# An antibody Fv against a RelE/ParE family toxin

A lone tryptophan sits in a loop bordering the acidic, largely helical site on this target, a type II toxin-antitoxin RelE/ParE family toxin from Chryseobacterium. All structures and binding effects here were computed, not measured.

Target: MKSAVNMLIEITEKAEQDLEKIDEYLLNRWNNKVLINFYDQLESVLENIASGKIVYQSFENSDYSKVLISKHNTLVYHKSLEKITILRIINNFQSEEKKKL

Starting Fv: VH: EVQLQESGPSLVKPSQTLSLTCSVTGDSITSNGWSWIRKFPGNKLEYMGYIKDDGDTNYHPSLKSRISITRDTSKNQHYLQLSSVTTEDTATYYCANGILKYWGEGTLVTVSA VL: DIVLTQSPATLSVTPGDSVSLSCRASQSVNVLLHWYQQKSHESPRLLIKYARFRMSGIPSRFSGSGSGTDFTLSINSVETEDFGMYFCQQNDDGTFTFGGGTKLEIK

Modelled complex:
Amino acid sequence: MKSAVNMLIEITEKAEQDLEKIDEYLLNRWNNKVLINFYDQLESVLENIASGKIVYQSFENSDYSKVLISKHNTLVYHKSLEKITILRIINNFQSEEKKKL
Amino acid sequence: EVQLQESGPSLVKPSQTLSLTCSVTGDSITSNGWSWIRKFPGNKLEYMGYIKDDGDTNYHPSLKSRISITRDTSKNQHYLQLSSVTTEDTATYYCANGILKYWGEGTLVTVSA
Amino acid sequence: DIVLTQSPATLSVTPGDSVSLSCRASQSVNVLLHWYQQKSHESPRLLIKYARFRMSGIPSRFSGSGSGTDFTLSINSVETEDFGMYFCQQNDDGTFTFGGGTKLEIK
């Protein structure tokens, strides 16, 4: 897969923890194909955000935005002129407490 | 915070079995996978294998005939056994979690007559 | 096995220089390529995951780029604490492989 994202990508500590849980789950299930597919979907969403041509829904009436990566996961992010900050990668079926920023 | 610590002998004779213990604190070993890695003289790293959260294992093909990774969930420990060692198995041995973010301090094992 | 070839083997620089470390895979690993730092007498430290995602707590002077077969770790304005070994690692083909490493040393 080729990355076309030209903007700086930053990840918060909380989003890193979200990714670690996904990585651990998929590696423990021997699901490299699913793992690759997840990161392909994430890269595709980041490309769309970086293009500036797509406006995604506001996250909880904040300055942050949300977008589905897949039926299982939602990306919460902030975009400036210079960078995309990944704030959360939420499991769509977890409790509301675990979905908070 | 997850912490890992290797323990075992620092000197092993050729043809013996190298046995190392990894003690894990700050997480249950049944909630993650756990890996063993070694670093040879000359700074080459080799991934040896891991044990999944359900106890199944996956080993590097070059080691498959000699390696065993097991665990004791009541002690929150996992173990490396490497049989029929030679001087080429002299290395610093690390345990780590399955995604290779948390590493133990490493333990040098010398294989020498 | 997928072979990861790191270059150069040794990179001698003065603090303040900016450098790029190369990792080339023998076949595509998509973005499943990660970067580690290892200083003398320390355990490896994860710097960059999935080619470009810098881990929390890692200084912003570190950045990663690439996909497929060609990957780069960049260090903008090297500091004295950055000297040591740097390894790339992949996990695409059901095995985990490390590169041979690049030693970053003071000129």

Binder residues are marked HC (heavy chain) or LC (light chain) and numbered sequentially along each; unmarked residues are the target's. Each trial mutated the reference, the best design up to then.

## Trial 1: arginine in place of HC Asp53, aspartate in place of LC Ser56, glycine in place of LC Asp93

HC Asp53 formed a salt bridge with Arg29, LC Ser56 hydrogen-bonded to Glu16, and LC Asp93 grazed Asn32. Predicted affinity decreased, so the reference stayed. The salt bridge vanished and the new aspartate lay beside Glu13 and Glu16, suggesting two charge mismatches.

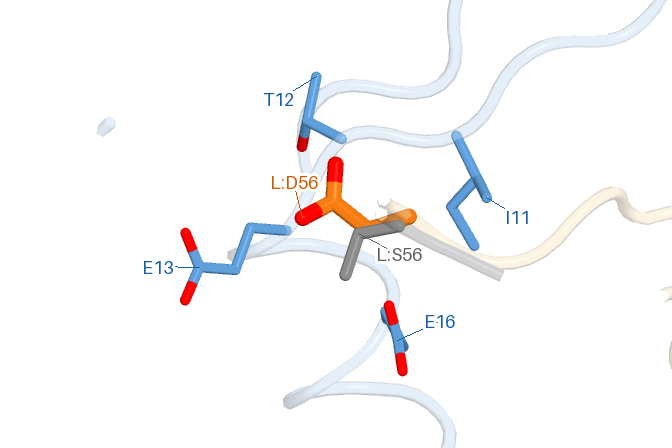
Aspartate in place of LC Ser56 near Glu13 and Glu16, with the old side chain gray, the new orange and the target blue. The close-ups each come from a single predicted structure, whose polar contacts are dashed; the description keeps to bonds found in a majority of the models.

## Trial 2: histidine in place of HC Tyr102, threonine in place of LC Val31, glutamate in place of LC Asp92

The originals only brushed the target: HC Tyr102 at Glu20, LC Val31 at Tyr39, LC Asp92 at Asn32 and Ile36. Modelled binding held steady, leaving the reference unchanged. The glutamate gained Ile36 packing and a backbone hydrogen bond to Asn32, without evident benefit.

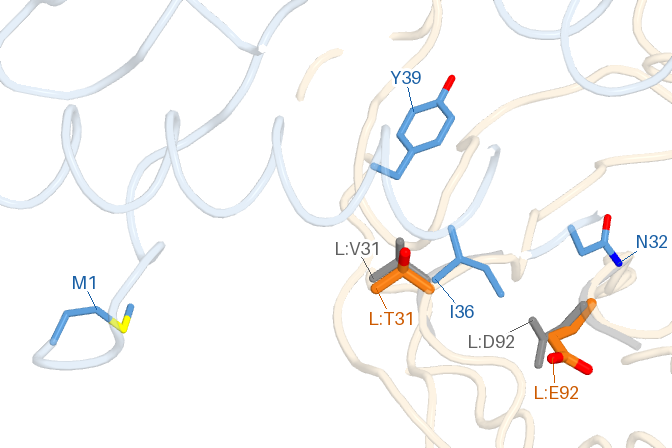
Glutamate in place of LC Asp92 and threonine in place of LC Val31, with Asn32, Ile36 and Tyr39.

## Trial 3: valine in place of HC Ile99

This CDR-H3 isoleucine lay against Glu20, Asp23 and Glu24. Valine was predicted to preserve affinity and was not adopted. It lost only Glu20, a contact that apparently mattered little.

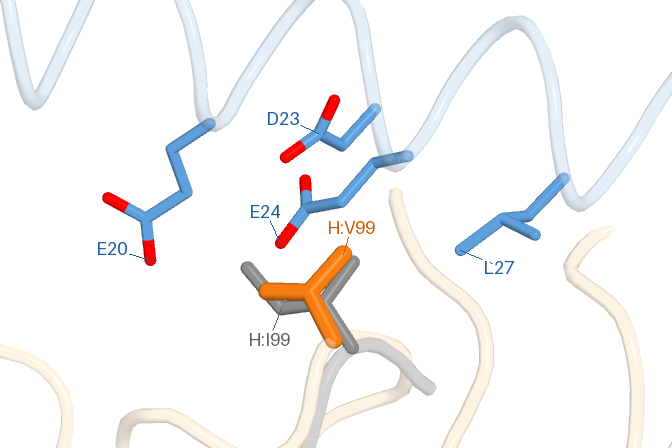
Valine in place of HC Ile99, with Glu20, Asp23 and Glu24.

## Trial 4: proline in place of LC Arg54

This CDR-L2 arginine paired with Glu10. With proline, the modelled binder gripped more tightly and became the reference. Proline rested on Ile9, and HC Tyr50 reached Trp30. Nonpolar contact and a stiffer loop may have outweighed the salt bridge.

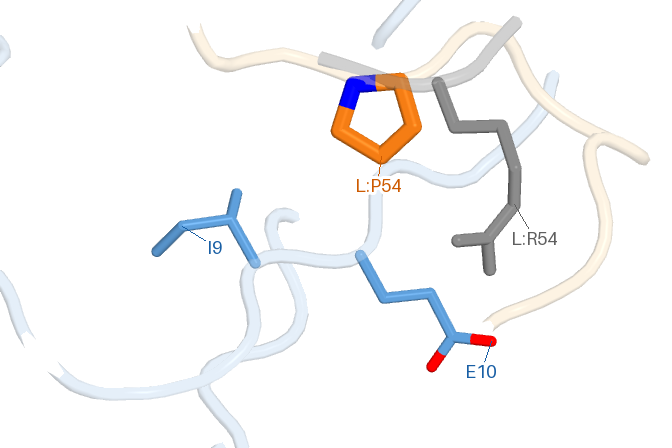
Proline in place of LC Arg54, with Ile9 and Glu10.

## Trial 5: aspartate in place of HC Gly98, alanine in place of both LC Ser56 and LC Gly94

HC Gly98 skimmed Leu27, LC Ser56 bonded to Glu16, and LC Gly94 had no lasting contact. The mutations left predicted affinity unchanged and were dropped. The aspartate hydrogen-bonded to Asn28 but approached Glu24, perhaps cancelling the gain. LC Ala56 kept the backbone bond to Glu16.

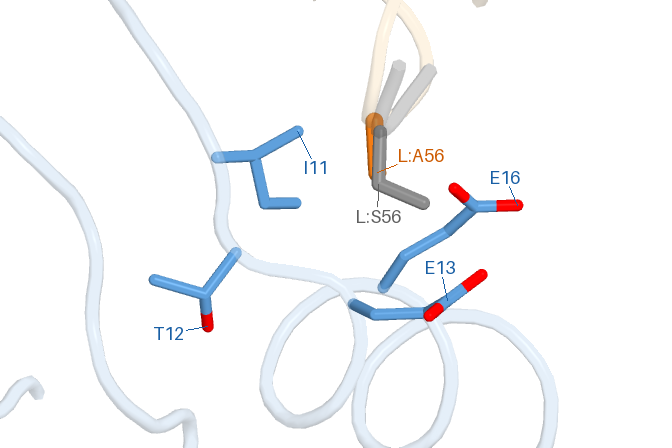
Alanine in place of LC Ser56, with Ile11, Glu13 and Glu16.

## Trial 6: leucine in place of HC Gly98, threonine in place of HC Ile99, glutamine in place of LC Gly94

The glycines offered almost no contact, while HC Ile99 covered Glu20, Asp23 and Glu24. Computed affinity increased, making this the reference. Leucine met Leu27 and Asn28, threonine added Leu27 and a hydrogen bond to Glu20, and glutamine reached Trp30. Filling space and supplying a donor to an acid plausibly helped together.

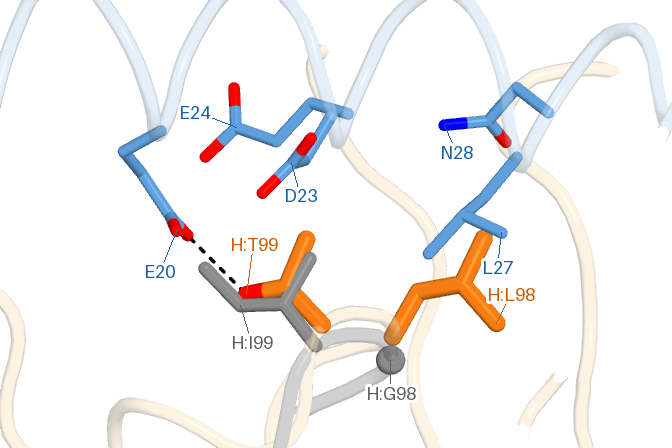
Threonine in place of HC Ile99 and leucine in place of HC Gly98, with Glu20, Glu24, Leu27 and Asn28.

## Trial 7: lysine in place of HC Asn32, phenylalanine in place of LC Tyr50, methionine in place of LC Arg52, leucine in place of LC Met55

HC Asn32 hydrogen-bonded to Glu24 and LC Tyr50 to Asp23; LC Arg52 paired with Glu43, and LC Met55 touched Glu16. Predicted binding improved, and all four were carried forward. Those three polar bonds disappeared, but each position kept its packing, methionine added Val5, and HC Gly33 and HC Asn97 bonded to Glu24. A more nonpolar CDR-L2 may have suited the nearby hydrophobic surface, though no mutation was isolated.

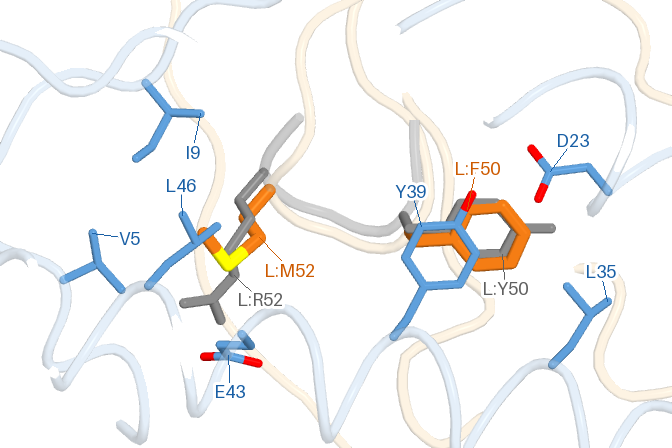
Methionine in place of LC Arg52 and phenylalanine in place of LC Tyr50, with Val5, Asp23, Tyr39 and Glu43.

## Trial 8: glycine in place of HC Leu98, isoleucine in place of HC Thr99, tyrosine in place of LC Phe50, arginine in place of LC Pro54

The HC pair spanned Glu20 to Asn28, LC Phe50 touched Asp23, Leu35 and Tyr39, and LC Pro54 touched Ile9. These reversions were predicted to reduce affinity and were discarded. Bonds to Asp23 and Glu10 returned, but probably could not offset lost packing and lost hydrogen bonds to Glu20 and Glu24.

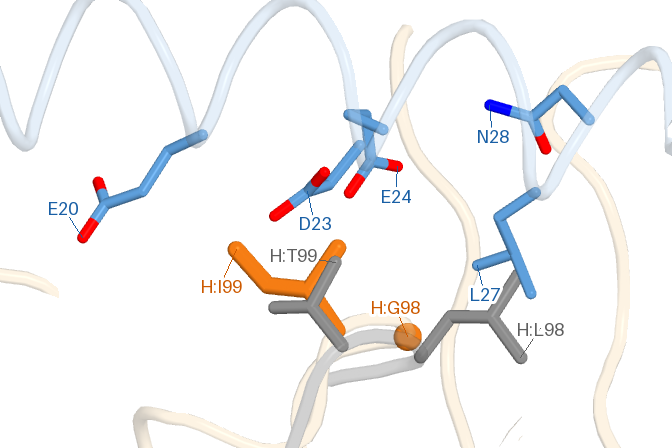
Isoleucine in place of HC Thr99 and glycine in place of HC Leu98, with Glu20, Leu27 and Asn28.

## Trial 9: tyrosine in place of HC Ser31

This CDR-H1 serine grazed Glu24. The modelled grip was about as tight, and the reference stood. Tyrosine found no stable partner, suggesting a peripheral position.

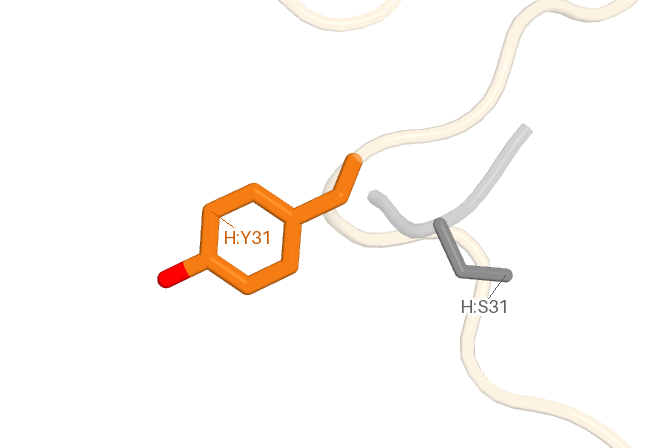
Tyrosine in place of HC Ser31, with no target residue close enough to draw.

## Trial 10: leucine in place of LC Phe96

This CDR-L3 ring leaned on Trp30. Leucine left predicted affinity unchanged and was not kept. It also reached Trp30, so an aromatic ring seemed unnecessary.

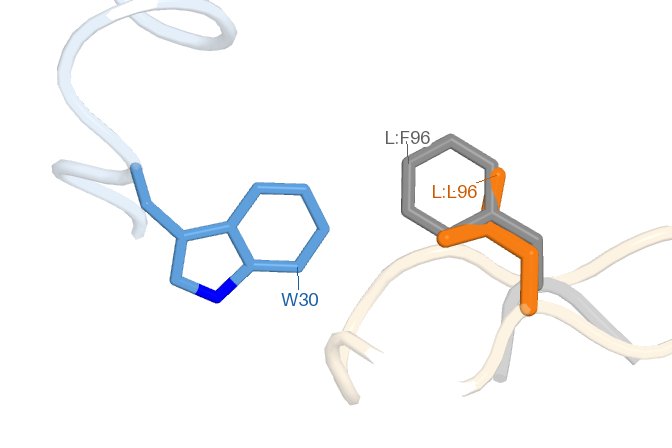
Leucine in place of LC Phe96, with Trp30.

## Trial 11: serine in place of HC Thr99, tyrosine in place of LC Leu32, lysine in place of LC Asp92

HC Thr99 bonded to Glu20 and packed as far as Leu27. LC Leu32 touched Asn32 and Ile36, and the LC Asp92 backbone bonded to Asn32. Computed affinity fell, and the reference remained. Serine bonded to Glu24 and tyrosine to Asp40, but the threonine's packing and both Asn32 contacts faded, a likely cost.

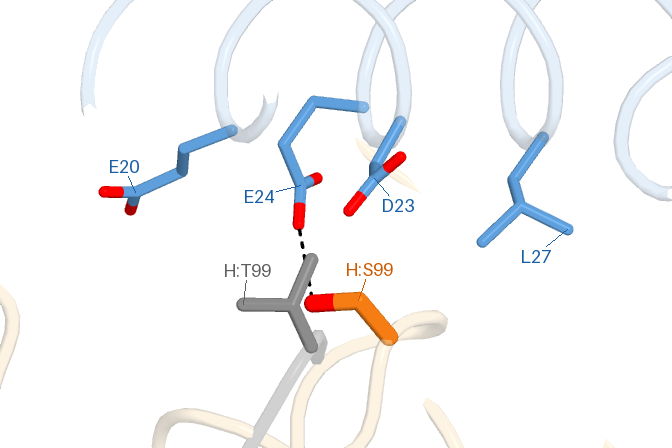
Serine in place of HC Thr99, with Glu20, Glu24 and Leu27.

## Trial 12: arginine in place of HC Lys32

The lysine lay against Glu24. Predicted binding held steady, so lysine stayed. Arginine formed salt bridges with Glu20 and Glu24; the contacts did not explain the lack of gain.

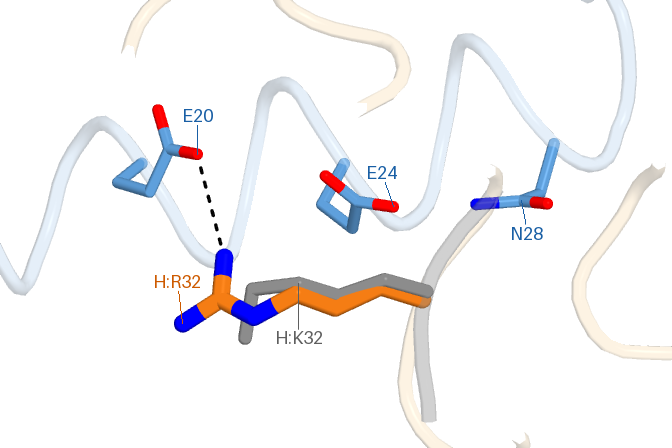
Arginine in place of HC Lys32, with Glu20 and Glu24.

## Trial 13: glutamate in place of LC Gln94

The glutamine rested on Trp30. Glutamate was predicted to preserve affinity and was not adopted. It packed there too, suggesting that shape mattered more than charge.

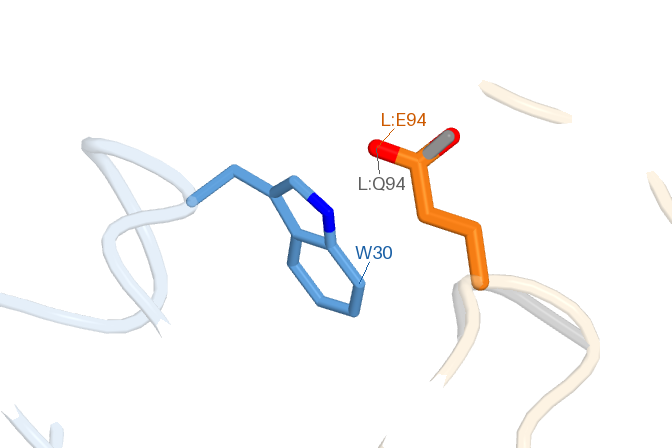
Glutamate in place of LC Gln94, with Trp30.

## Trial 14: phenylalanine in place of HC Tyr50, arginine in place of LC Phe53, tyrosine in place of LC Asp93

HC Tyr50 and LC Asp93 brushed Trp30, while LC Phe53 nestled among Tyr39, Leu42 and Leu46. The modelled grip was far looser, and the set was discarded. Arginine turned toward Ile11, Leu19 and a salt bridge with Glu16. Vacating the hydrophobic patch was the likeliest cause, though it was not tested alone.

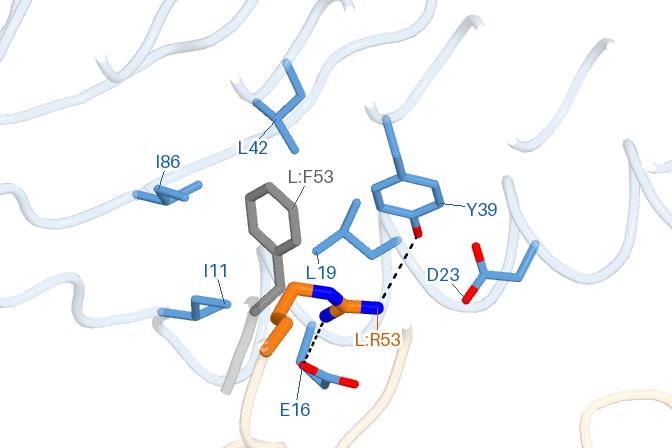
Arginine in place of LC Phe53, with Glu16, Leu19, Tyr39 and Leu42.

## Trial 15: tryptophan in place of LC Leu32, valine in place of LC Leu55, glutamine in place of LC Asp93, tyrosine in place of LC Phe96

LC Leu32 touched Asn32 and Ile36, and LC Leu55 touched Glu16. LC Phe96 leaned on Trp30, which LC Asp93 grazed. The mutations sharply decreased predicted affinity and were dropped. Tryptophan added Leu27 and Leu35, but valine scarcely reached Glu16, tyrosine lost Trp30, and HC contacts with Asn28 thinned. The bulky indole may have displaced the binder.

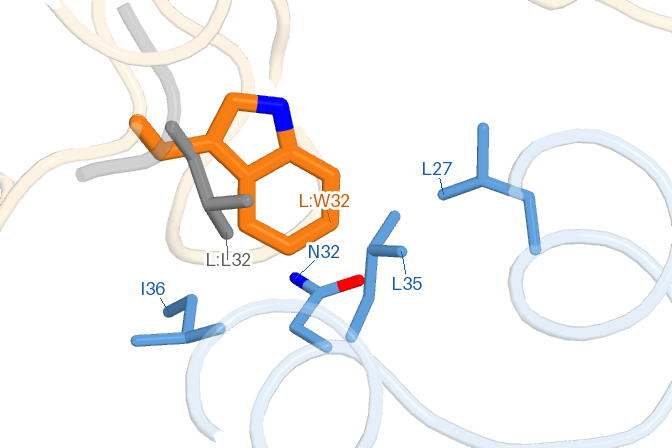
Tryptophan in place of LC Leu32, with Leu27, Asn32, Leu35 and Ile36.

## The final design

The best design, from trial 7, combined the mutations of trials 4, 6 and 7. It was predicted to bind far better than the start, with a confidently modelled interface.

Final Fv: VH: EVQLQESGPSLVKPSQTLSLTCSVTGDSITSKGWSWIRKFPGNKLEYMGYIKDDGDTNYHPSLKSRISITRDTSKNQHYLQLSSVTTEDTATYYCANLTLKYWGEGTLVTVSA VL: DIVLTQSPATLSVTPGDSVSLSCRASQSVNVLLHWYQQKSHESPRLLIKFAMFPLSGIPSRFSGSGSGTDFTLSINSVETEDFGMYFCQQNDDQTFTFGGGTKLEIK

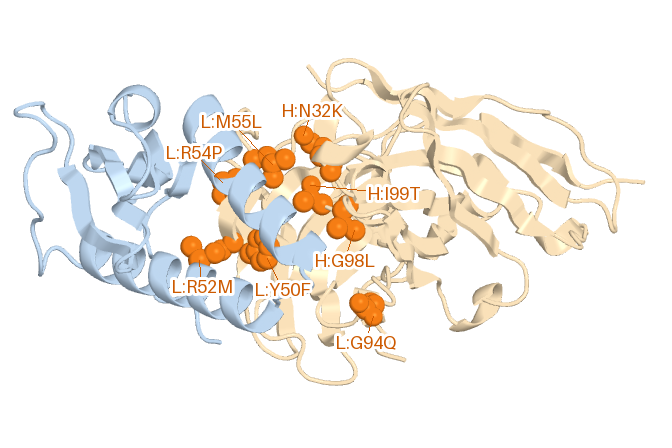
The final complex, target pale blue and binder pale orange, with side chains changed from the start as orange spheres.

## What this target wants

The predictions favored a largely nonpolar CDR-L2: LC Phe53 against Tyr39, Leu42 and Leu46, and LC Pro54 on Ile9, the only gain traced to one mutation. LC Phe50 and LC Met52 accompanied a further gain.

Along the acidic helix, they favored packing combined with hydrogen-bond donors, as in HC Asn97, HC Leu98 and HC Thr99. Salt bridges persisted from HC Lys101 to Glu16, LC Lys49 to Asp23 and HC Asp53 to Arg29, but extra ones brought no reliable benefit. Trp30 accepted phenylalanine or leucine at LC 96 and glutamine or glutamate at LC 94.

The predictions argued against arginine at LC 53 or HC 53, aspartate at LC 56, large aromatics at LC 32 and serine at HC 99, although each was tried only alongside other mutations.